Client: The target is the effector-binding domain of a Eubacteriales transcriptional regulator. How does the starting minibinder sit on it?

Target: MSRISNIEIKQEPEHYTLTIRKTINFMKDYSDFAMQAFALTGDYLNEMNVYPISGPVVCFHNQELESLDVEMGWQIAQKIENRDIMLCNMIPTRKVVSAIDLGPYEKQDPTLMDIFEWVKENGYEPQGSIYYYYLNDTERPEAEYLTQMSMPIKQADEEYGSCGCELDPMYKRALELI

Starting binder: MERAIDAALAVVMHAYSPLLGRIAYELKEEGDDDAEEELEELRRKFAEKRESDVEMYRELKERYERERR

Predicted structure:
């Protein structure tokens, strides 16, 4: 039930991921998609003798339950060929707000809310996606789970002249619901 | 394969919280009197599906480990 790190702005270095990204219906498809995504990407990485740098990664690119844009896979140290629906993505150097939570997954809301509040208070704009890195496996007690949350951000941009962040209203509302 | 099953388990166990918070935000934006009832029903459906999926993945993992003993 607790954040065990500072909320930090970090310059994430360039890195690769091997992922499957799909638009799905969350209630109908999420569990089956998770099995498919990790089995296919895992088999491909084993075939290529490439090991993940860490545990799995999930990115939510929106929050539309009936049309969820979600991406699942692994961070890897080297580029490999795309295969079918599996893409090797080069993630360029980027600025993120990051924090680490220790404890059961269902009790992580305070850490996520701290991130939203920090971003708002410091004048940054979310870029619309949230990344979750599962740093250890589930064979341990839930009190020992480690999850890294990373939110890509950018400086406010006067060139657009409006306060229109596509996720800004939802982040504000999420903060109120905790 | 075992790593993939564990990854799916973690991801399924996790997704409930962040998505539900975003949905609660959208429902309150609409100002619908029935929104809170719908959210509570959705919370119950999420909890049931999460528990069912978690049990399935744990059983699958145990079977996989038994076959490799």
């Amino acid at each position: 039930m607790s954040r065990i790190s500072n909320i930090e702005i970090k310059q994430e270095p360039e890195h690769y991921t091997l992922t499957i990204r799909k638009t799905i219906n969350f209630m109908k498809d999420y569990s089956d998609f998770a099995m498919q995504a990790f089995a296919l990407t895992g088999d491909y990485l084993n075939e290529m003798n490439v090991y993940p740098i860490s545990g799995p990664v999930v990115c939510f690119h929106n929050q539309e339950l009936e049309s969820l844009d979600v991406e699942m896979g692994w961070q890897i140290a080297q580029k490999i060929e795309n295969r079918d629906i599996m893409l090797c993505n080069m993630i360029p150097t980027r600025k993120v707000v990051s924090a680490i939570d220790l404890g059961p997954y269902e009790k992580q809301d305070p850490t996520l809310m701290d991130i939203f509040e920090w971003v708002k208070e410091n004048g940054y704009e979310p870029q619309g996606s949230i990344y979750y890195y599962y740093l250890n496996d589930t064979e341990r007690p839930e009190a020992e789970y480690l999850t890294q949350m990373s939110m890509p951000i950018k400086q406010a941009d006067e060139e657009y002249g409006s306060c229109g962040c596509e996720l800004d209203p939802m982040y504000k509302r999420a903060l109120e619901l905790i | 394969m075992e790593r993939a099953i564990d990854a799916a388990l973690a991801v399924v166990m996790h997704a409930y919280s962040p998505l539900l918070g975003r949905i609660a935000y959208e429902l309150k934006e609409e100002g619908d009197d029935d929104a809170e009832e719908e959210l509570e029903e959705l919370r119950r459906k999420f909890a049931e599906k999460r528990e069912s999926d978690v049990e399935m993945y744990r059983e699958l993992k145990e079977r996989y480990e038994r076959e490799r003993r």

Consultant: All structures and outcomes here are computed, with no binding measured. The binder's first helix lies along an aromatic-rich surface, with Val11 among target Tyr30, Phe38, Val58, Met72 and Tyr134. Its second helix covers target Met27, Ser31 and Met35. The best design so far serves as each mutant's parent.

Client: What does Phe46→Trp do in the binder's second helix?

Consultant: The ranking is essentially unchanged, so the parent stays. Both rings touch target Phe26, Met27 and Leu65, and the larger one finds no new partner.

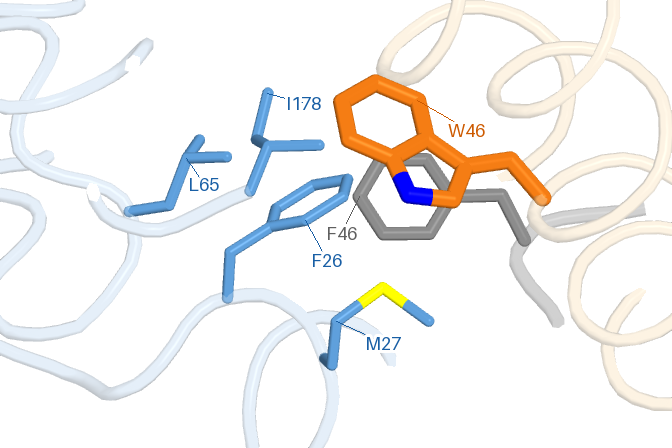
Phe46→Trp beside target Phe26, Met27 and Leu65, with the old side chain gray, the new one orange and target residues blue. The close-ups each come from a single predicted structure, whose polar contacts are dashed; the text counts only contacts that most of the models share.

Client: And Ala15→Leu, Pro18→Trp, Tyr25→Ala and Glu29→Gln together?

Consultant: This mutant ranks lower and is dropped. Leu15 adds target Phe60, but Trp18 trades proline's contacts with Phe60 and Tyr132 for Gln63 and Leu112. Binder positions 25 and 29 have no steady partner either way. Tryptophan may be too bulky, though no substitution is isolated.

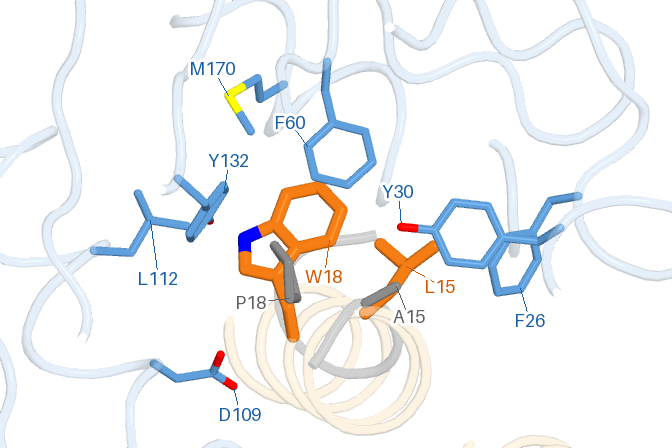
Pro18→Trp and Ala15→Leu near target Phe26, Tyr30, Phe60, Leu112 and Tyr132.

Client: What about Phe46→Met?

Consultant: It ranks level with the parent and is not kept. Methionine retains target Phe26 but loses Met27 and Leu65, suggesting that this position tolerates various large hydrophobic side chains.

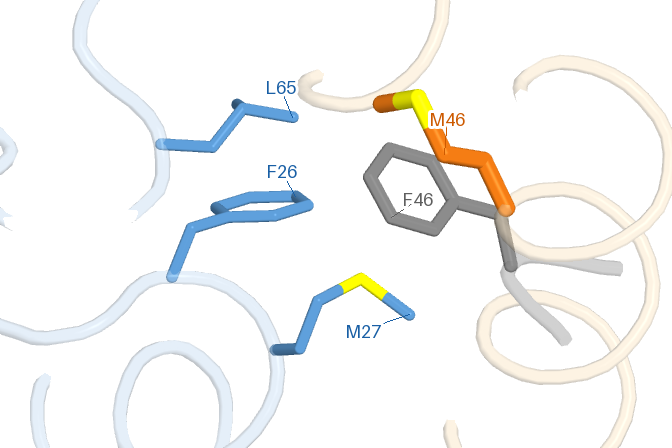
Phe46→Met with target Phe26, Met27 and Leu65.

Client: How does Val11→Glu fare?

Consultant: It is predicted to destabilize the complex, so valine stays. Glutamate hydrogen-bonds to target Tyr30 and Tyr134, but remains among Phe38, Val58 and Met72. Those bonds probably cannot repay the cost of burying a charge.

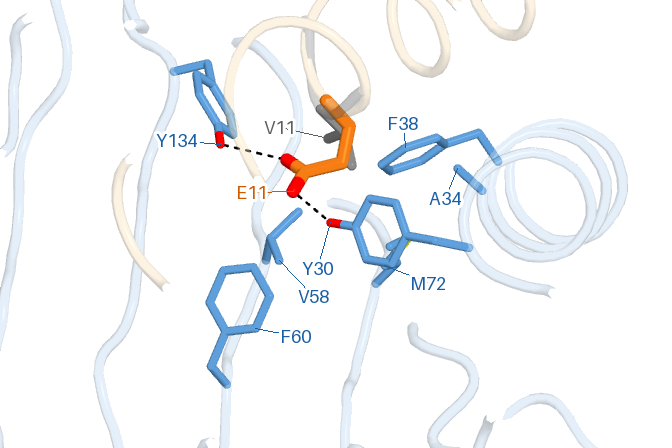
Val11→Glu among target Tyr30, Phe38, Val58, Met72 and Tyr134.

Client: And Ser17→Tyr, further along that helix?

Consultant: This mutant ranks far higher and becomes the parent. Serine's hydrogen bond to target Asp109 gives way to a ring lying against Tyr105 and Glu106. The broader contact seems to outweigh both that bond and binder Arg50's lost salt bridge to Glu106.

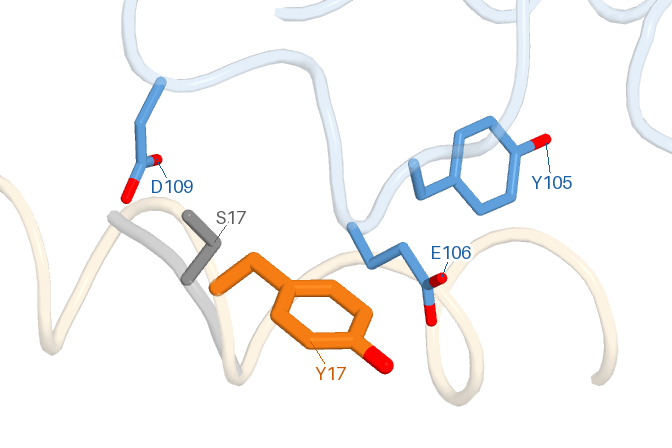
Ser17→Tyr beside target Tyr105, Glu106 and Asp109.

Client: What happens with Arg22→Met?

Consultant: It is predicted to stabilize the complex and is carried forward. Arginine touches target Gln63, Phe116 and Ile130, while methionine keeps the latter two. An uncharged chain plausibly suits those hydrophobic neighbors better.

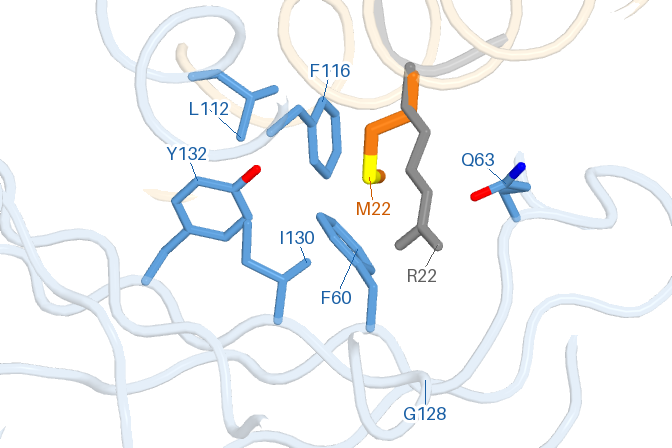
Arg22→Met near target Gln63, Phe116 and Ile130.

Client: And Pro18→Val?

Consultant: The ranking barely moves, so proline stays. Valine keeps target Tyr132 and adds Phe60, while binder Asp6 loses its hydrogen bonds to target Thr138. These changes may cancel.

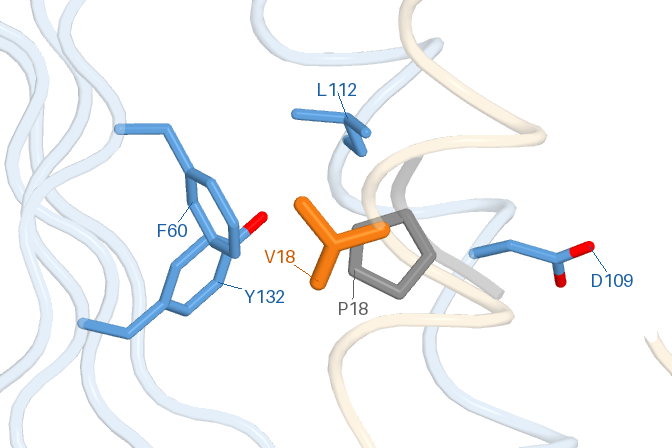
Pro18→Val with target Phe60 and Tyr132.

Client: What does His14→Asn do?

Consultant: It ranks far lower and is set aside. Asparagine preserves the hydrogen bonds to target Gln108 and Tyr134 and the contact with Tyr105, but no longer reaches Tyr132. That gap may matter in this parent, although the contacts hardly explain so large a drop.

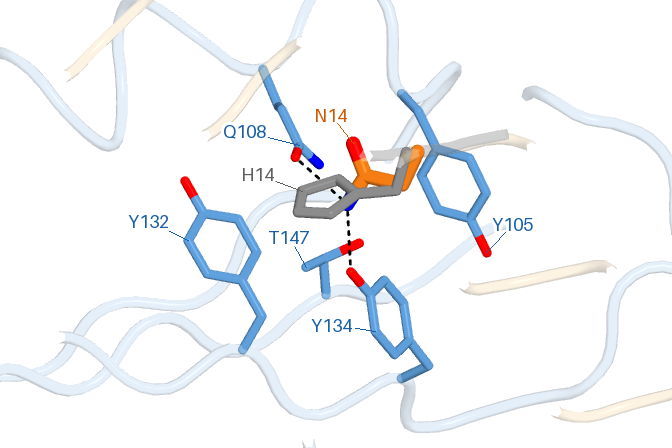
His14→Asn among target Tyr105, Gln108, Tyr132 and Tyr134.

Client: What about Ala4→Asn, Leu9→Ala, Ala15→Met and Tyr25→Phe?

Consultant: The combination is predicted to destabilize the complex greatly, and the parent stands. Asn4 gains a hydrogen bond to target Asp43, Ala9 largely withdraws from Thr138, Met15 adds Phe60, and Phe25 keeps Met113 and Phe116. Larger side chains at binder positions 4 and 15 might crowd the helix, but the cause is unresolved.

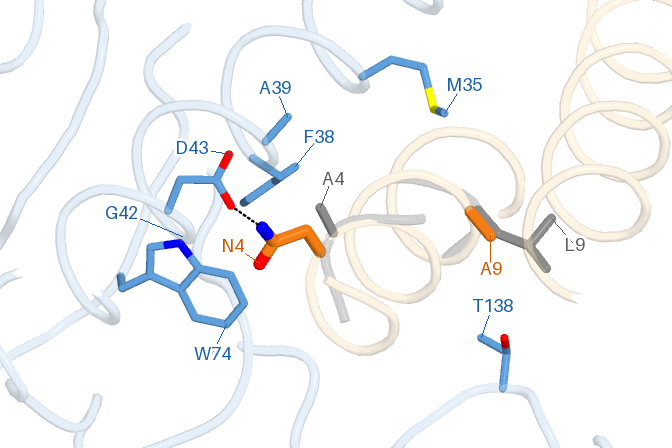
Ala4→Asn and Leu9→Ala near target Phe38, Ala39, Asp43 and Thr138.

Client: And Glu29→Met?

Consultant: It makes no appreciable difference and is not adopted. A salt bridge with target Lys120 becomes a nonpolar contact with the same residue, while binder Lys28 pairs with target Glu117. The original charge pair looks dispensable.

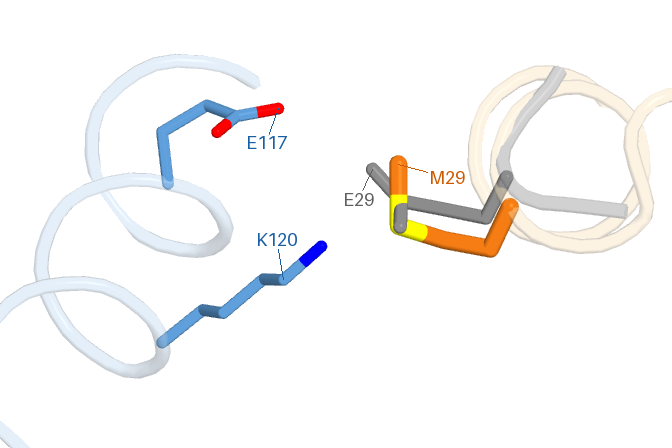
Glu29→Met beside target Glu117 and Lys120.

Client: How about Glu2→Arg?

Consultant: The mutant ranks alongside the parent, which stays. Glutamate has no steady partner, whereas arginine forms a salt bridge with target Glu139. Binder Asp6 meanwhile loses its hydrogen bonds to target Thr138, perhaps offsetting the gain.

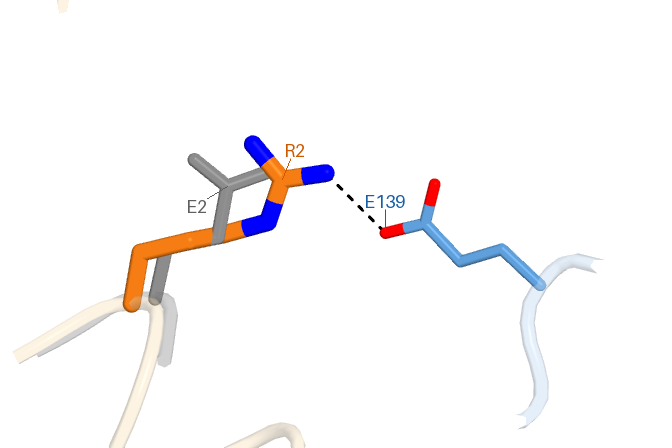
Glu2→Arg with target Glu139.

Client: What comes of combining Ala10→Thr, His14→Asn, Pro18→Val and Tyr57→Leu?

Consultant: This mutant ranks higher and becomes the parent, with all four substitutions. Thr10 keeps target Tyr134 and adds Thr138. Asn14 again keeps its hydrogen bonds but loses Tyr132, while Val18 touches both Tyr132 and Phe60. Leu57 gives up tyrosine's hydrogen bonds to the target backbone but stays against Met35, which binder Leu60 now also reaches.

Alone, Asn14 ranks far lower and Val18 is neutral, so their effects appear to depend on context. No single substitution can take the credit.

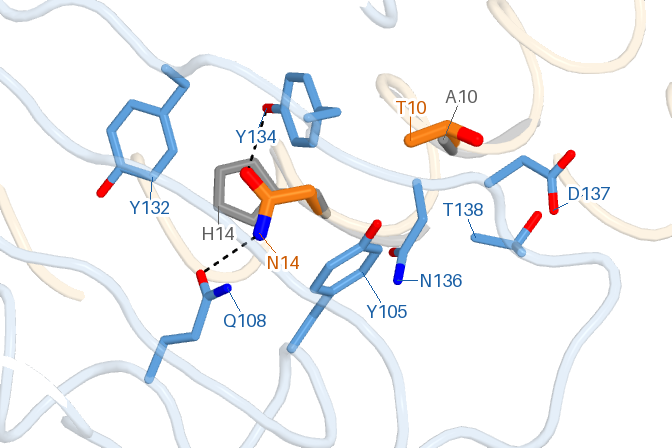
His14→Asn and Ala10→Thr near target Tyr105, Gln108, Tyr132, Tyr134 and Thr138.

Client: And Val12→Leu, Leu19→Ile, Met22→Thr and Leu42→Met?

Consultant: They rank far lower together and are discarded. Leu12 and Thr22 keep their predecessors' partners. Ile19 retains target Phe26 and Phe60 but loses Gln63, Leu65 and Leu68, and Met42 only grazes Leu65. Poorer coverage around target Leu65 is a plausible cause, though not an isolated one.

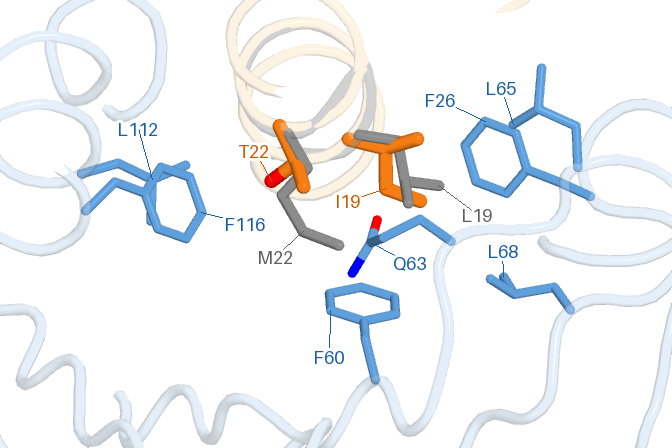
Leu19→Ile and Met22→Thr near target Phe26, Phe60, Gln63, Leu65, Leu68 and Phe116.

Client: What about Arg3→Leu, Ala8→Leu, Met56→Phe and Leu57→Pro?

Consultant: This set is predicted to destabilize the complex and is not kept. Leu3 loses arginine's hydrogen bond to target Asn46, and Leu8 adds bulk without new partners. Phe56 reaches target Met35 as Pro57 leaves it. Proline may also disturb the second helix, but these effects cannot be separated.

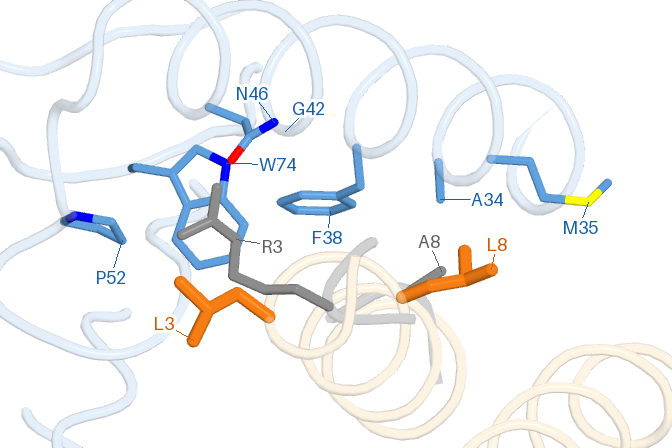
Ala8→Leu and Arg3→Leu near target Ala34, Met35, Asn46, Pro52 and Trp74.

Client: And Lys61→Arg?

Consultant: The ranking holds steady, and lysine stays. Arginine loses the salt bridge to target Glu139 and finds no lasting replacement, suggesting that this pair contributes little.

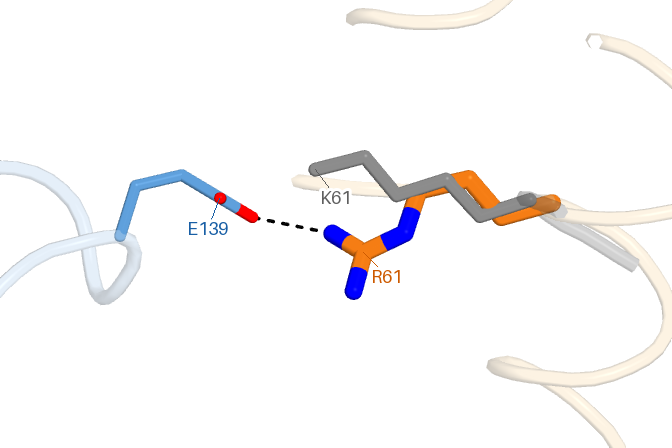
Lys61→Arg with target Glu139.

Client: Which design is best overall?

Consultant: The one carrying Ala10→Thr, His14→Asn, Ser17→Tyr, Pro18→Val, Arg22→Met and Tyr57→Leu. It ranks far above the start, with a confidently predicted interface.

Final binder: MERAIDAALTVVMNAYYVLLGMIAYELKEEGDDDAEEELEELRRKFAEKRESDVEMLRELKERYERERR

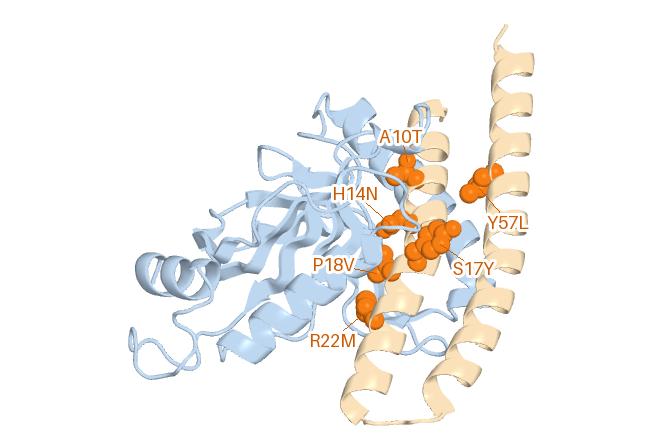
The final complex, with the target pale blue, the binder pale orange and side chains that differ from the start as orange spheres.

Client: So what does this target want from a binder?

Consultant: The predictions favor a largely hydrophobic face on the first helix. The clearest single-substitution evidence supports nonpolar Val11 among target Phe38, Val58 and Met72, aromatic Tyr17 against Tyr105, and uncharged Met22 beside Phe116. Binder position 14 hydrogen-bonds to target Gln108 and Tyr134 as either histidine or asparagine, but asparagine is favored only in combination with Thr10, Val18 and Leu57.

Grouped substitutions suggest, less firmly, keeping alanine at binder positions 4, 8 and 15, and Leu19 against target Leu65 and Leu68. On the second helix, position 46 accepts several large hydrophobic residues, and Leu57 covers target Met35.

The predictions argue against burying a charge at position 11 and, more tentatively, against tryptophan at 18 or proline at 57. Adding or removing salt bridges at the edge changes little, so close nonpolar fit along the first helix appears to matter more.